Interviewer: The starting design is an antibody Fv against a DUF6156 family protein from Pseudacidovorax.

Target sequence: MNESAQSGLRYFSSYSGRGLPLRLVGELPPEAIAHRNTCFRASYDEAGRPLCIEKLVYGAVEMRYDYRWAADGALAGVTVSEEGEAPRELVLG

Starting design: VH: QVQLQQWGAGLLKPSETLSLTCGVYGESLGGSYWSWVRQPPGKRLEWIGEIFPGVPAYYHPSLKSRVTISLDMSKNQFSLNLTSVTAADTAVYFCARDPLTIAEGFDPWGQGTLVTVSS VL: DIQMTQSPSFVSASVGDRVTITCRASQGSINYAAWYQQKPGKAPKLVIYATDKLESGVPSRFSGSGSGTEFTLTISSLQPEDFATYYCQHLDGYLSFGQGTKLEIK

The predicted pose of the binder on its target:
Amino acid sequence: MNESAQSGLRYFSSYSGRGLPLRLVGELPPEAIAHRNTCFRASYDEAGRPLCIEKLVYGAVEMRYDYRWAADGALAGVTVSEEGEAPRELVLG
Amino acid sequence: QVQLQQWGAGLLKPSETLSLTCGVYGESLGGSYWSWVRQPPGKRLEWIGEIFPGVPAYYHPSLKSRVTISLDMSKNQFSLNLTSVTAADTAVYFCARDPLTIAEGFDPWGQGTLVTVSS
Amino acid sequence: DIQMTQSPSFVSASVGDRVTITCRASQGSINYAAWYQQKPGKAPKLVIYATDKLESGVPSRFSGSGSGTEFTLTISSLQPEDFATYYCQHLDGYLSFGQGTKLEIK
């Protein structure tokens, strides 16, 4: 499935393993999305903070991170959803 | 436009604790990771660690046992404490903004603070 | 743990010359780099991000590239204000910096 870019959505080739919030790398132009088996799709709030990050494999969401932000801008929580598993809350230290 | 300004004592004796503060202007702390970097005289830049509001700080392993990075959200400031200093800790210390996308690099930087540990 | 090895350590060149600086990561991972210009007594200034993206306000004579674990900064026509030390930084792991390249203008 071709996941065309739209307003408020950005696509990336990968992410850094340096913890939360996920640091997405390799932003993809719209024309490159159709040629990839795997990518990451993200939405952001007005302050540039991620709201949702999804790993797409062959167009299907394999993993989804839902971010919640406190009024002061601190990360308040992250829910991880994996295909075939119950959603779980990540520990924020 | 985001600006960083830093302050703290620049002359220490061995075994003392280095303590620096970075004030962030034009952006709240919640929008980015915040890092400390140091540069010993004539040497390369060395990343010390980072912090993101709501998440425990993450440190370079070589310094982890002696370093603490913390935030004050109400003052929009973050700080560096490095305990048990020696002459090897003499360096210019910089704070820097580390944007959420890793691809953006560090921008901006604080003005730098020379910290000298006497013999 | 990713180490960045930068070469050359020094470049002596004339105004108008093309200068190329190389940085190599010791191992593969998410292989992206940034390049910084630092003048004496000043904080580093971001020049190139995401390996090949020009930072806002940086002259177009600066460019970056990378393939695998090797990264390159190029200045296509050296100007007097480009005299500085340049550092690469790996954008993953412990964000290691290269040892620097001092660019001297003849």

How does it sit?

Designer: Every structure and binding effect here comes from computation, not experiment. Numbering is sequential along each chain, and residues without a VH or VL label are the target's.

The Fv sits mostly on loops. VH Tyr33 hydrogen-bonds to the backbone of Leu20 and Pro21, while VH Glu50 and VH Asp98 pair with target arginines. CDR-H2 lies against Trp69, Ala74 and Leu75, and CDR-L1 covers Val25 and Gly26. This design is our first lead.

Interviewer: The first round pairs VH Phe52 to Thr with VH Asp98 to Ser. The phenylalanine rests on Pro21, Trp69 and Leu75, and the aspartate pairs with Arg23. How would you characterise the outcome?

Designer: Predicted binding is severely impaired, and no reliable pose emerges. Losing an aromatic ring and a salt bridge could each be costly, but this round cannot separate them.

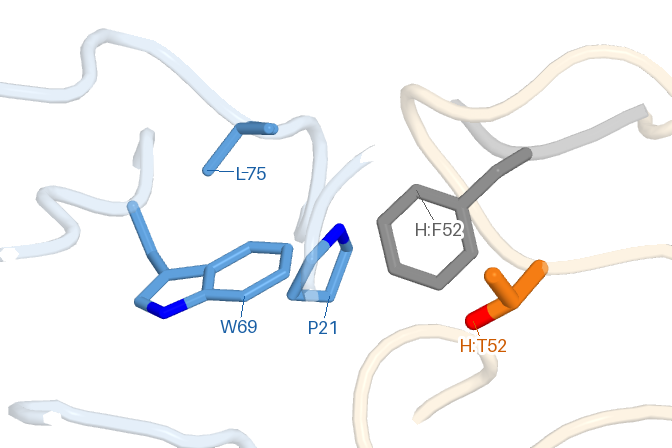
VH Phe52 to Thr beside Pro21, Trp69 and Leu75, with the old side chain gray, the new one orange and target residues blue. Only one of the repeated predictions is pictured each time, with dashes for its possible hydrogen bonds; the text goes by what most predictions agree on, which may be fewer bonds.

Interviewer: Next come VH Phe52 to Tyr, VH Pro53 to Tyr and VH Pro56 to Thr. Besides the phenylalanine's contacts, the prolines touch Ala74 and Leu75, and Gly93, respectively. Is this a gain-of-binding variant?

Designer: No, it is predicted to lose heavily, with no convincing placement. Added bulk and the loss of rigid prolines may distort CDR-H2.

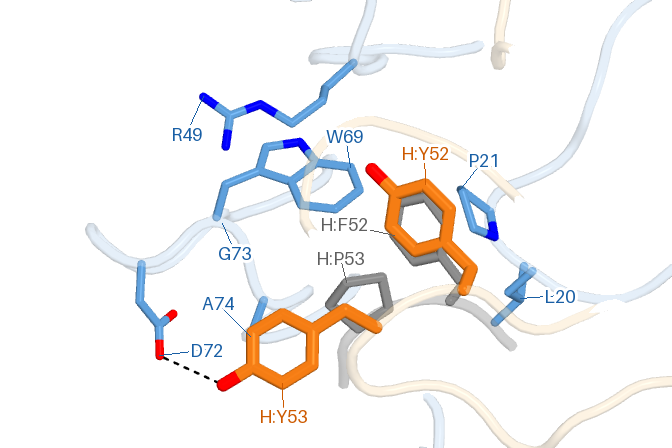
VH Pro53 to Tyr and VH Phe52 to Tyr near Pro21, Trp69 and Ala74.

Interviewer: Take VH Gly30 to Trp, VH Gly54 to Asp and VL Leu95 to Ser. The first glycine grazes Arg49 and Gly73, the second Ala74, Leu75 and Leu92, and the leucine lies against Arg18. How does this compare with the current lead?

Designer: Modelled binding is far worse, and the pose is uncertain. The glycine sites may lack room for side chains, though the lost leucine could also matter.

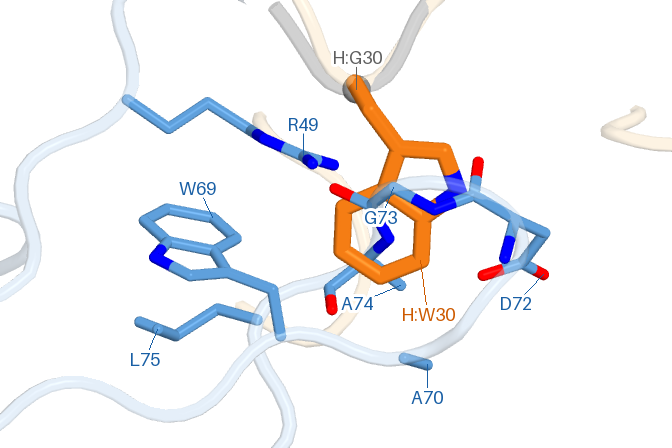
VH Gly30 to Trp, overlaid on the earlier design's pose, near Arg49, Trp69 and Gly73.

Interviewer: Would you anticipate weaker binding from VH Glu50 to Tyr with VH Val55 to Ile? The glutamate bridges Arg18 and Arg23, and the valine touches Leu75.

Designer: Yes, much weaker binding is predicted, without a dependable pose. I suspect the lost charge pairing, but neither replacement is isolated.

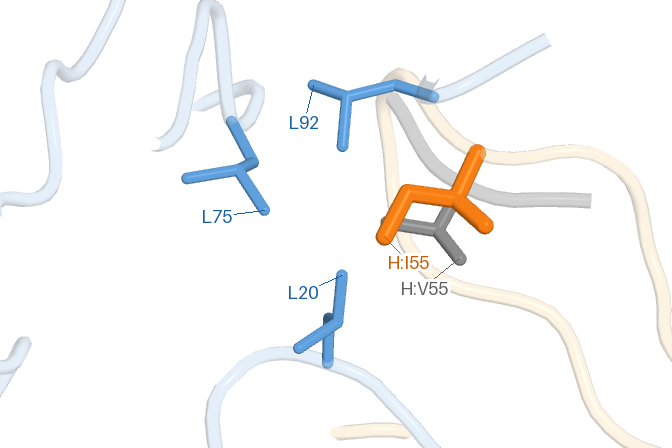
VH Val55 to Ile beside Leu20, Leu75 and Leu92.

Interviewer: Evaluate VH Pro56 to Lys with VH Ile102 to Val. The proline rests on Gly93, and the isoleucine has no consistent contact.

Designer: The pair is predicted to outperform the current lead and takes its place. VH Lys56 keeps the Gly93 contact and adds a backbone hydrogen bond with Leu92, while VH Val102 brushes Leu24. VL Tyr32 gains a bond to Gly26, and VL Asp92 loses one to Ser16. Unlike proline, lysine has a backbone NH to donate, which may help, although the replacements share the credit.

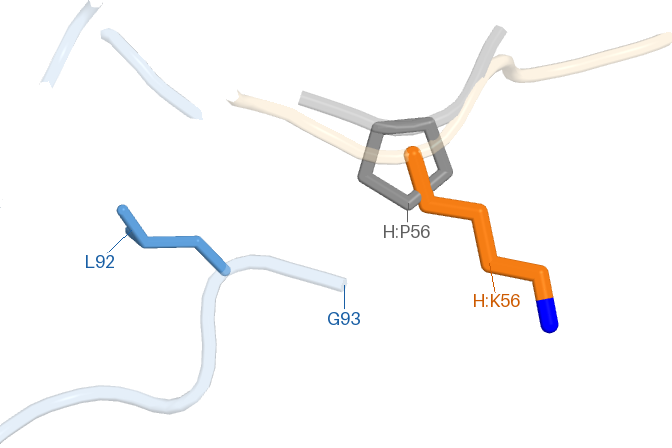
VH Pro56 to Lys beside Leu92 and Gly93.

Interviewer: What is the expected outcome of VL Leu95 to Phe? That leucine now makes no lasting contact.

Designer: Improved binding is expected, so this becomes the current lead. The ring reaches Gly17 and Arg23, plausibly filling space that leucine leaves open. VH Tyr33 gains a hydrogen bond to Gly19, VL Tyr32 switches its bond from Gly26 to Ser13, and VH Glu50 lets go of Arg18.

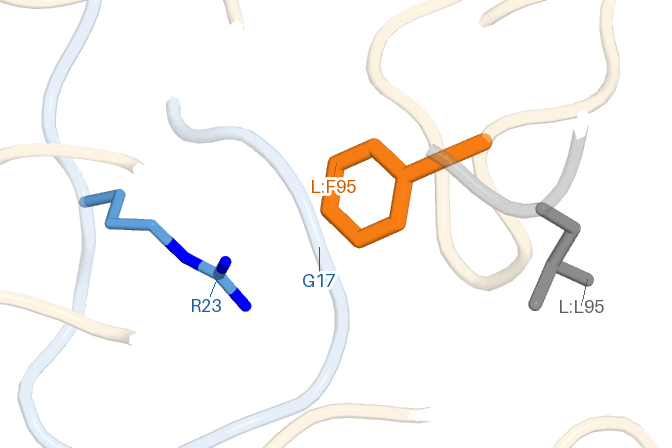
VL Leu95 to Phe beside Gly17 and Arg23.

Interviewer: Characterise VH Ala103 to Glu, where the alanine has no regular partner.

Designer: Predicted binding is greatly impaired. The glutamate lands near Glu27, VH Leu100 comes off Pro21 and Pro50, and VH Tyr33 loses its Gly19 bond. In this setting, repulsion between the acids may unsettle CDR-H3.

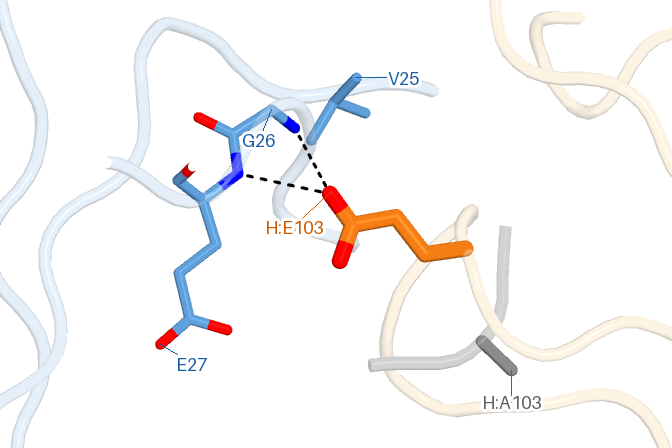
VH Ala103 to Glu near Val25, Gly26 and Glu27.

Interviewer: VH Leu100 nestles against Pro21, Pro50 and Trp69. Should VH Leu100 to Val count as a gain?

Designer: No, it is predicted to be about neutral, and the current lead stands. Valine reaches only Pro21, but VH Thr101 now bonds to the Gly48 backbone and VH Val102 meets Phe12, perhaps compensating.

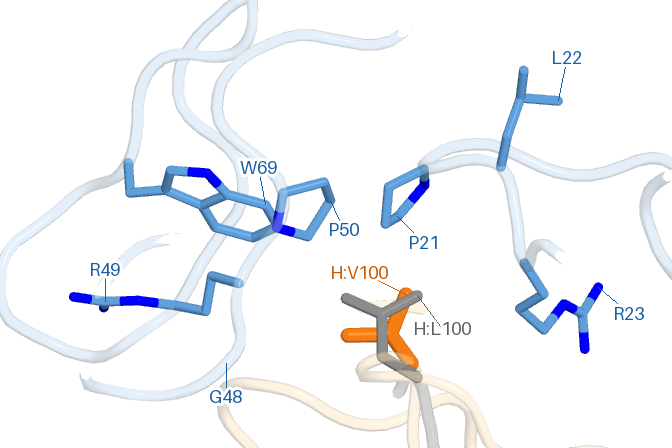
VH Leu100 to Val near Pro21, Pro50 and Trp69.

Interviewer: Consider VH Gly30 to Asn, VH Tyr33 to Glu and VH Lys56 to Tyr. The glycine skims Asp72 and Gly73, the tyrosine grips Gly19 through Pro21 plus Arg23, and the lysine meets Leu92 and Gly93. How does the variant compare?

Designer: It binds far worse in the prediction, with no trustworthy pose. Losing the tyrosine's combination of ring packing and hydrogen bonding is a plausible cause, though unproven here.

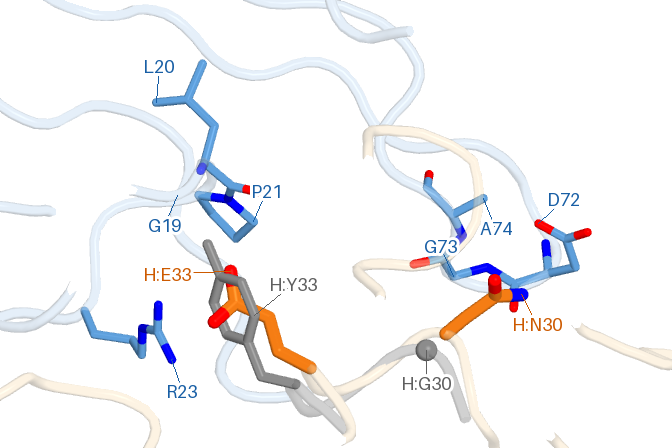
VH Tyr33 to Glu and VH Gly30 to Asn, overlaid on the earlier design's pose, near Pro21, Arg23 and Gly73.

Interviewer: Now VH Val55 to Thr, VL Tyr32 to Leu and VL Phe95 to Tyr. The valine touches Leu75, the tyrosine Ser13, Val25 and Gly26, and the phenylalanine Gly17 and Arg23. Would you anticipate weaker binding?

Designer: Yes, the prediction is weaker. VH Thr55 still meets Leu75, but VL Leu32 keeps only Val25, and VL Tyr95 trades packing for a hydrogen bond to Arg23. VH Tyr33 also loses its Gly19 bond. The new bond apparently cannot repay the combined losses.

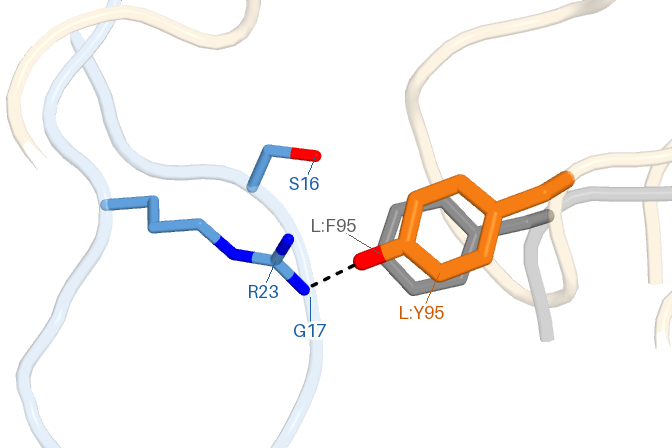
VL Phe95 to Tyr near Ser16, Gly17 and Arg23.

Interviewer: Evaluate VL Tyr94 to Trp. The tyrosine lies against Arg18 and hydrogen-bonds to it.

Designer: Its computed binding roughly matches the current lead, which stays. Tryptophan keeps the packing without the bond, suggesting that an aromatic face against the arginine matters more than the hydroxyl.

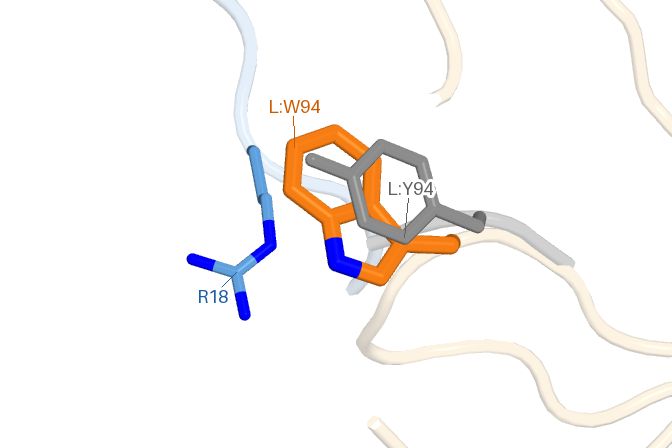
VL Tyr94 to Trp beside Arg18.

Interviewer: What is expected from VH Val102 to Tyr, VL Leu91 to Pro and VL Gly93 to Ser? The valine has no stable contact, the leucine's backbone bonds with Gly17, and the glycine brushes Gly17 and Arg18.

Designer: Essentially unchanged binding is expected, so none is kept. VH Tyr102 grazes Val25, VL Pro91 loses the backbone bond, and VL Ser93 settles against Arg18. Small gains and losses may cancel.

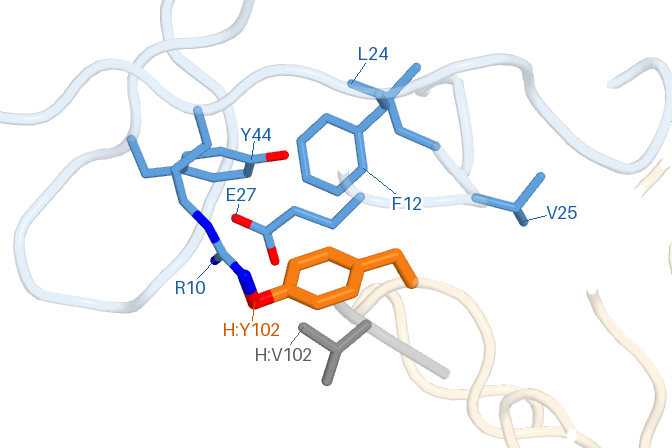
VH Val102 to Tyr near Phe12, Leu24 and Val25.

Interviewer: Characterise VH Glu50 to Asp with VH Gly54 to Ser. The glutamate pairs with Arg23, and the glycine lightly touches Ala74, Leu75 and Leu92.

Designer: Predicted binding is impaired. VH Asp50 pairs with Arg18 instead, and VH Ser54 adds little contact. VL Tyr94 and VL Phe95 lose packing on Arg18 and Gly17, respectively. The acid's reach may matter as well as its charge, though the serine could contribute.

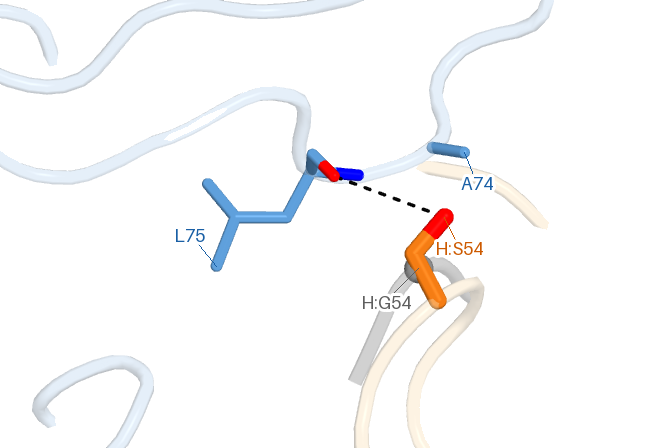
VH Gly54 to Ser beside Ala74 and Leu75.

Interviewer: Is VH Asp98 to Asn, with VH Leu100 to Glu and VL Asp92 to Ser, a gain? The VH aspartate pairs with Arg23, the leucine contacts Pro21, Pro50 and Trp69, and the VL aspartate skims Gly17.

Designer: No, a large loss is predicted, and the pose shifts. VH Asn98 only grazes Arg23, VH Glu100 finds no steady partner, and VL Ser92 stays peripheral. Removing a salt bridge while offering charge to a hydrophobic patch probably undermines CDR-H3.

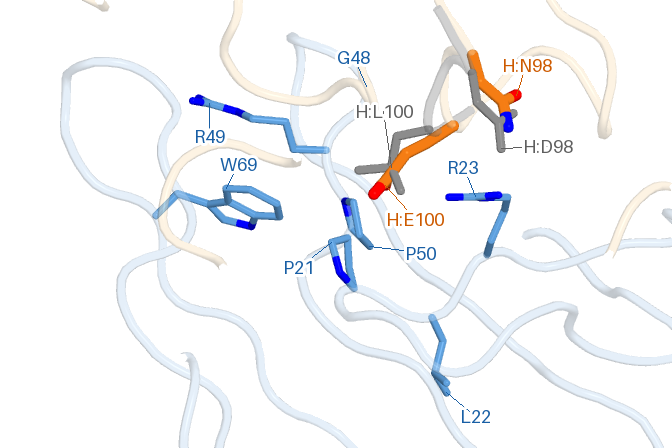
VH Leu100 to Glu and VH Asp98 to Asn near Pro21, Arg23, Pro50 and Trp69.

Interviewer: Take VH Tyr58 to Asp, VH Ala103 to Glu and VL Asp92 to Gly. The tyrosine rests on Gly19, the alanine has no firm contact, and the aspartate grazes Gly17. How does this compare with the current lead?

Designer: It is predicted to bind better, and all three are kept. VH Asp58 forms a salt bridge with Arg18, while VL Gly92 brushes Ser16 and Gly17. VH Glu103 remains near Glu27, but now lies against Phe12 and Val25 and bonds to the Gly26 backbone. Since that replacement fares badly alone, its companions may allow a better fit or outweigh its cost.

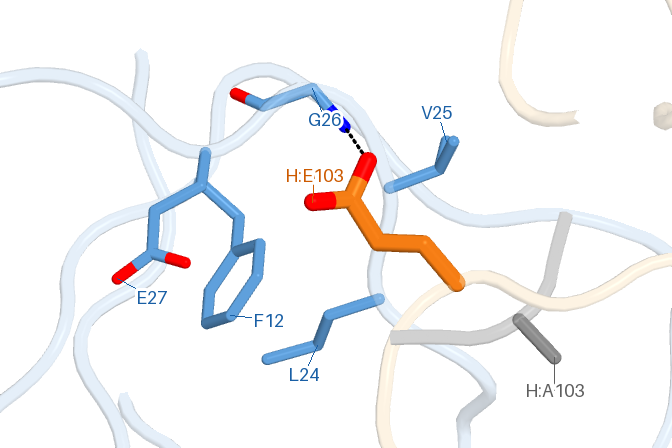
VH Ala103 to Glu near Phe12, Val25, Gly26 and Glu27.

Interviewer: Which design is best overall?

Designer: That one, with a confidently modelled interface and far better predicted binding than the start. It carries VH Lys56, Asp58, Val102 and Glu103, plus VL Gly92 and Phe95.

Final design: VH: QVQLQQWGAGLLKPSETLSLTCGVYGESLGGSYWSWVRQPPGKRLEWIGEIFPGVKADYHPSLKSRVTISLDMSKNQFSLNLTSVTAADTAVYFCARDPLTVEEGFDPWGQGTLVTVSS VL: DIQMTQSPSFVSASVGDRVTITCRASQGSINYAAWYQQKPGKAPKLVIYATDKLESGVPSRFSGSGSGTEFTLTISSLQPEDFATYYCQHLGGYFSFGQGTKLEIK

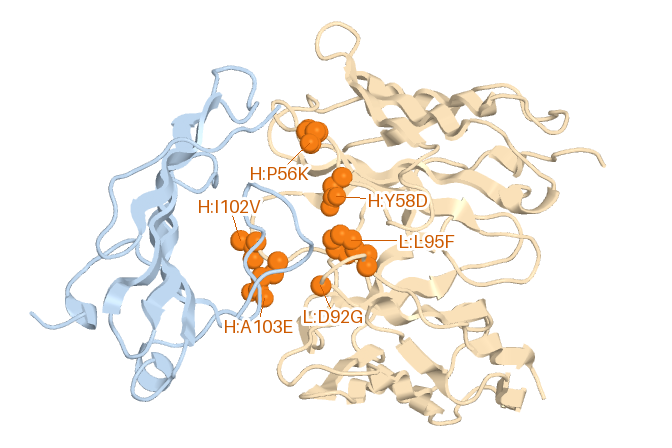
The final complex, with the target pale blue, the binder pale orange and side chains that differ from the start as orange spheres.

Interviewer: What does this target want from a binder?

Designer: The predictions favor acids and aromatics around its arginine-bearing loop. That means VH Glu50 and VH Asp98 for Arg23, VH Asp58 for Arg18, and rings at VH 33, VL 94 and VL 95. The patch around Pro21, Pro50, Trp69 and Leu75 suits hydrophobic partners, with phenylalanine at VH 52 and leucine or valine at VH 100. Tyrosine at VL 32 covers Val25 and Gly26, and VH 56 can offer a backbone bond to Leu92.

They disfavor removing or shortening the Arg23 partners, putting charge on the hydrophobic patch, and replacing the glycines at VH 30 and 54, though all that evidence comes from combined replacements. An acid near Glu27 is risky, and is favored only alongside other changes.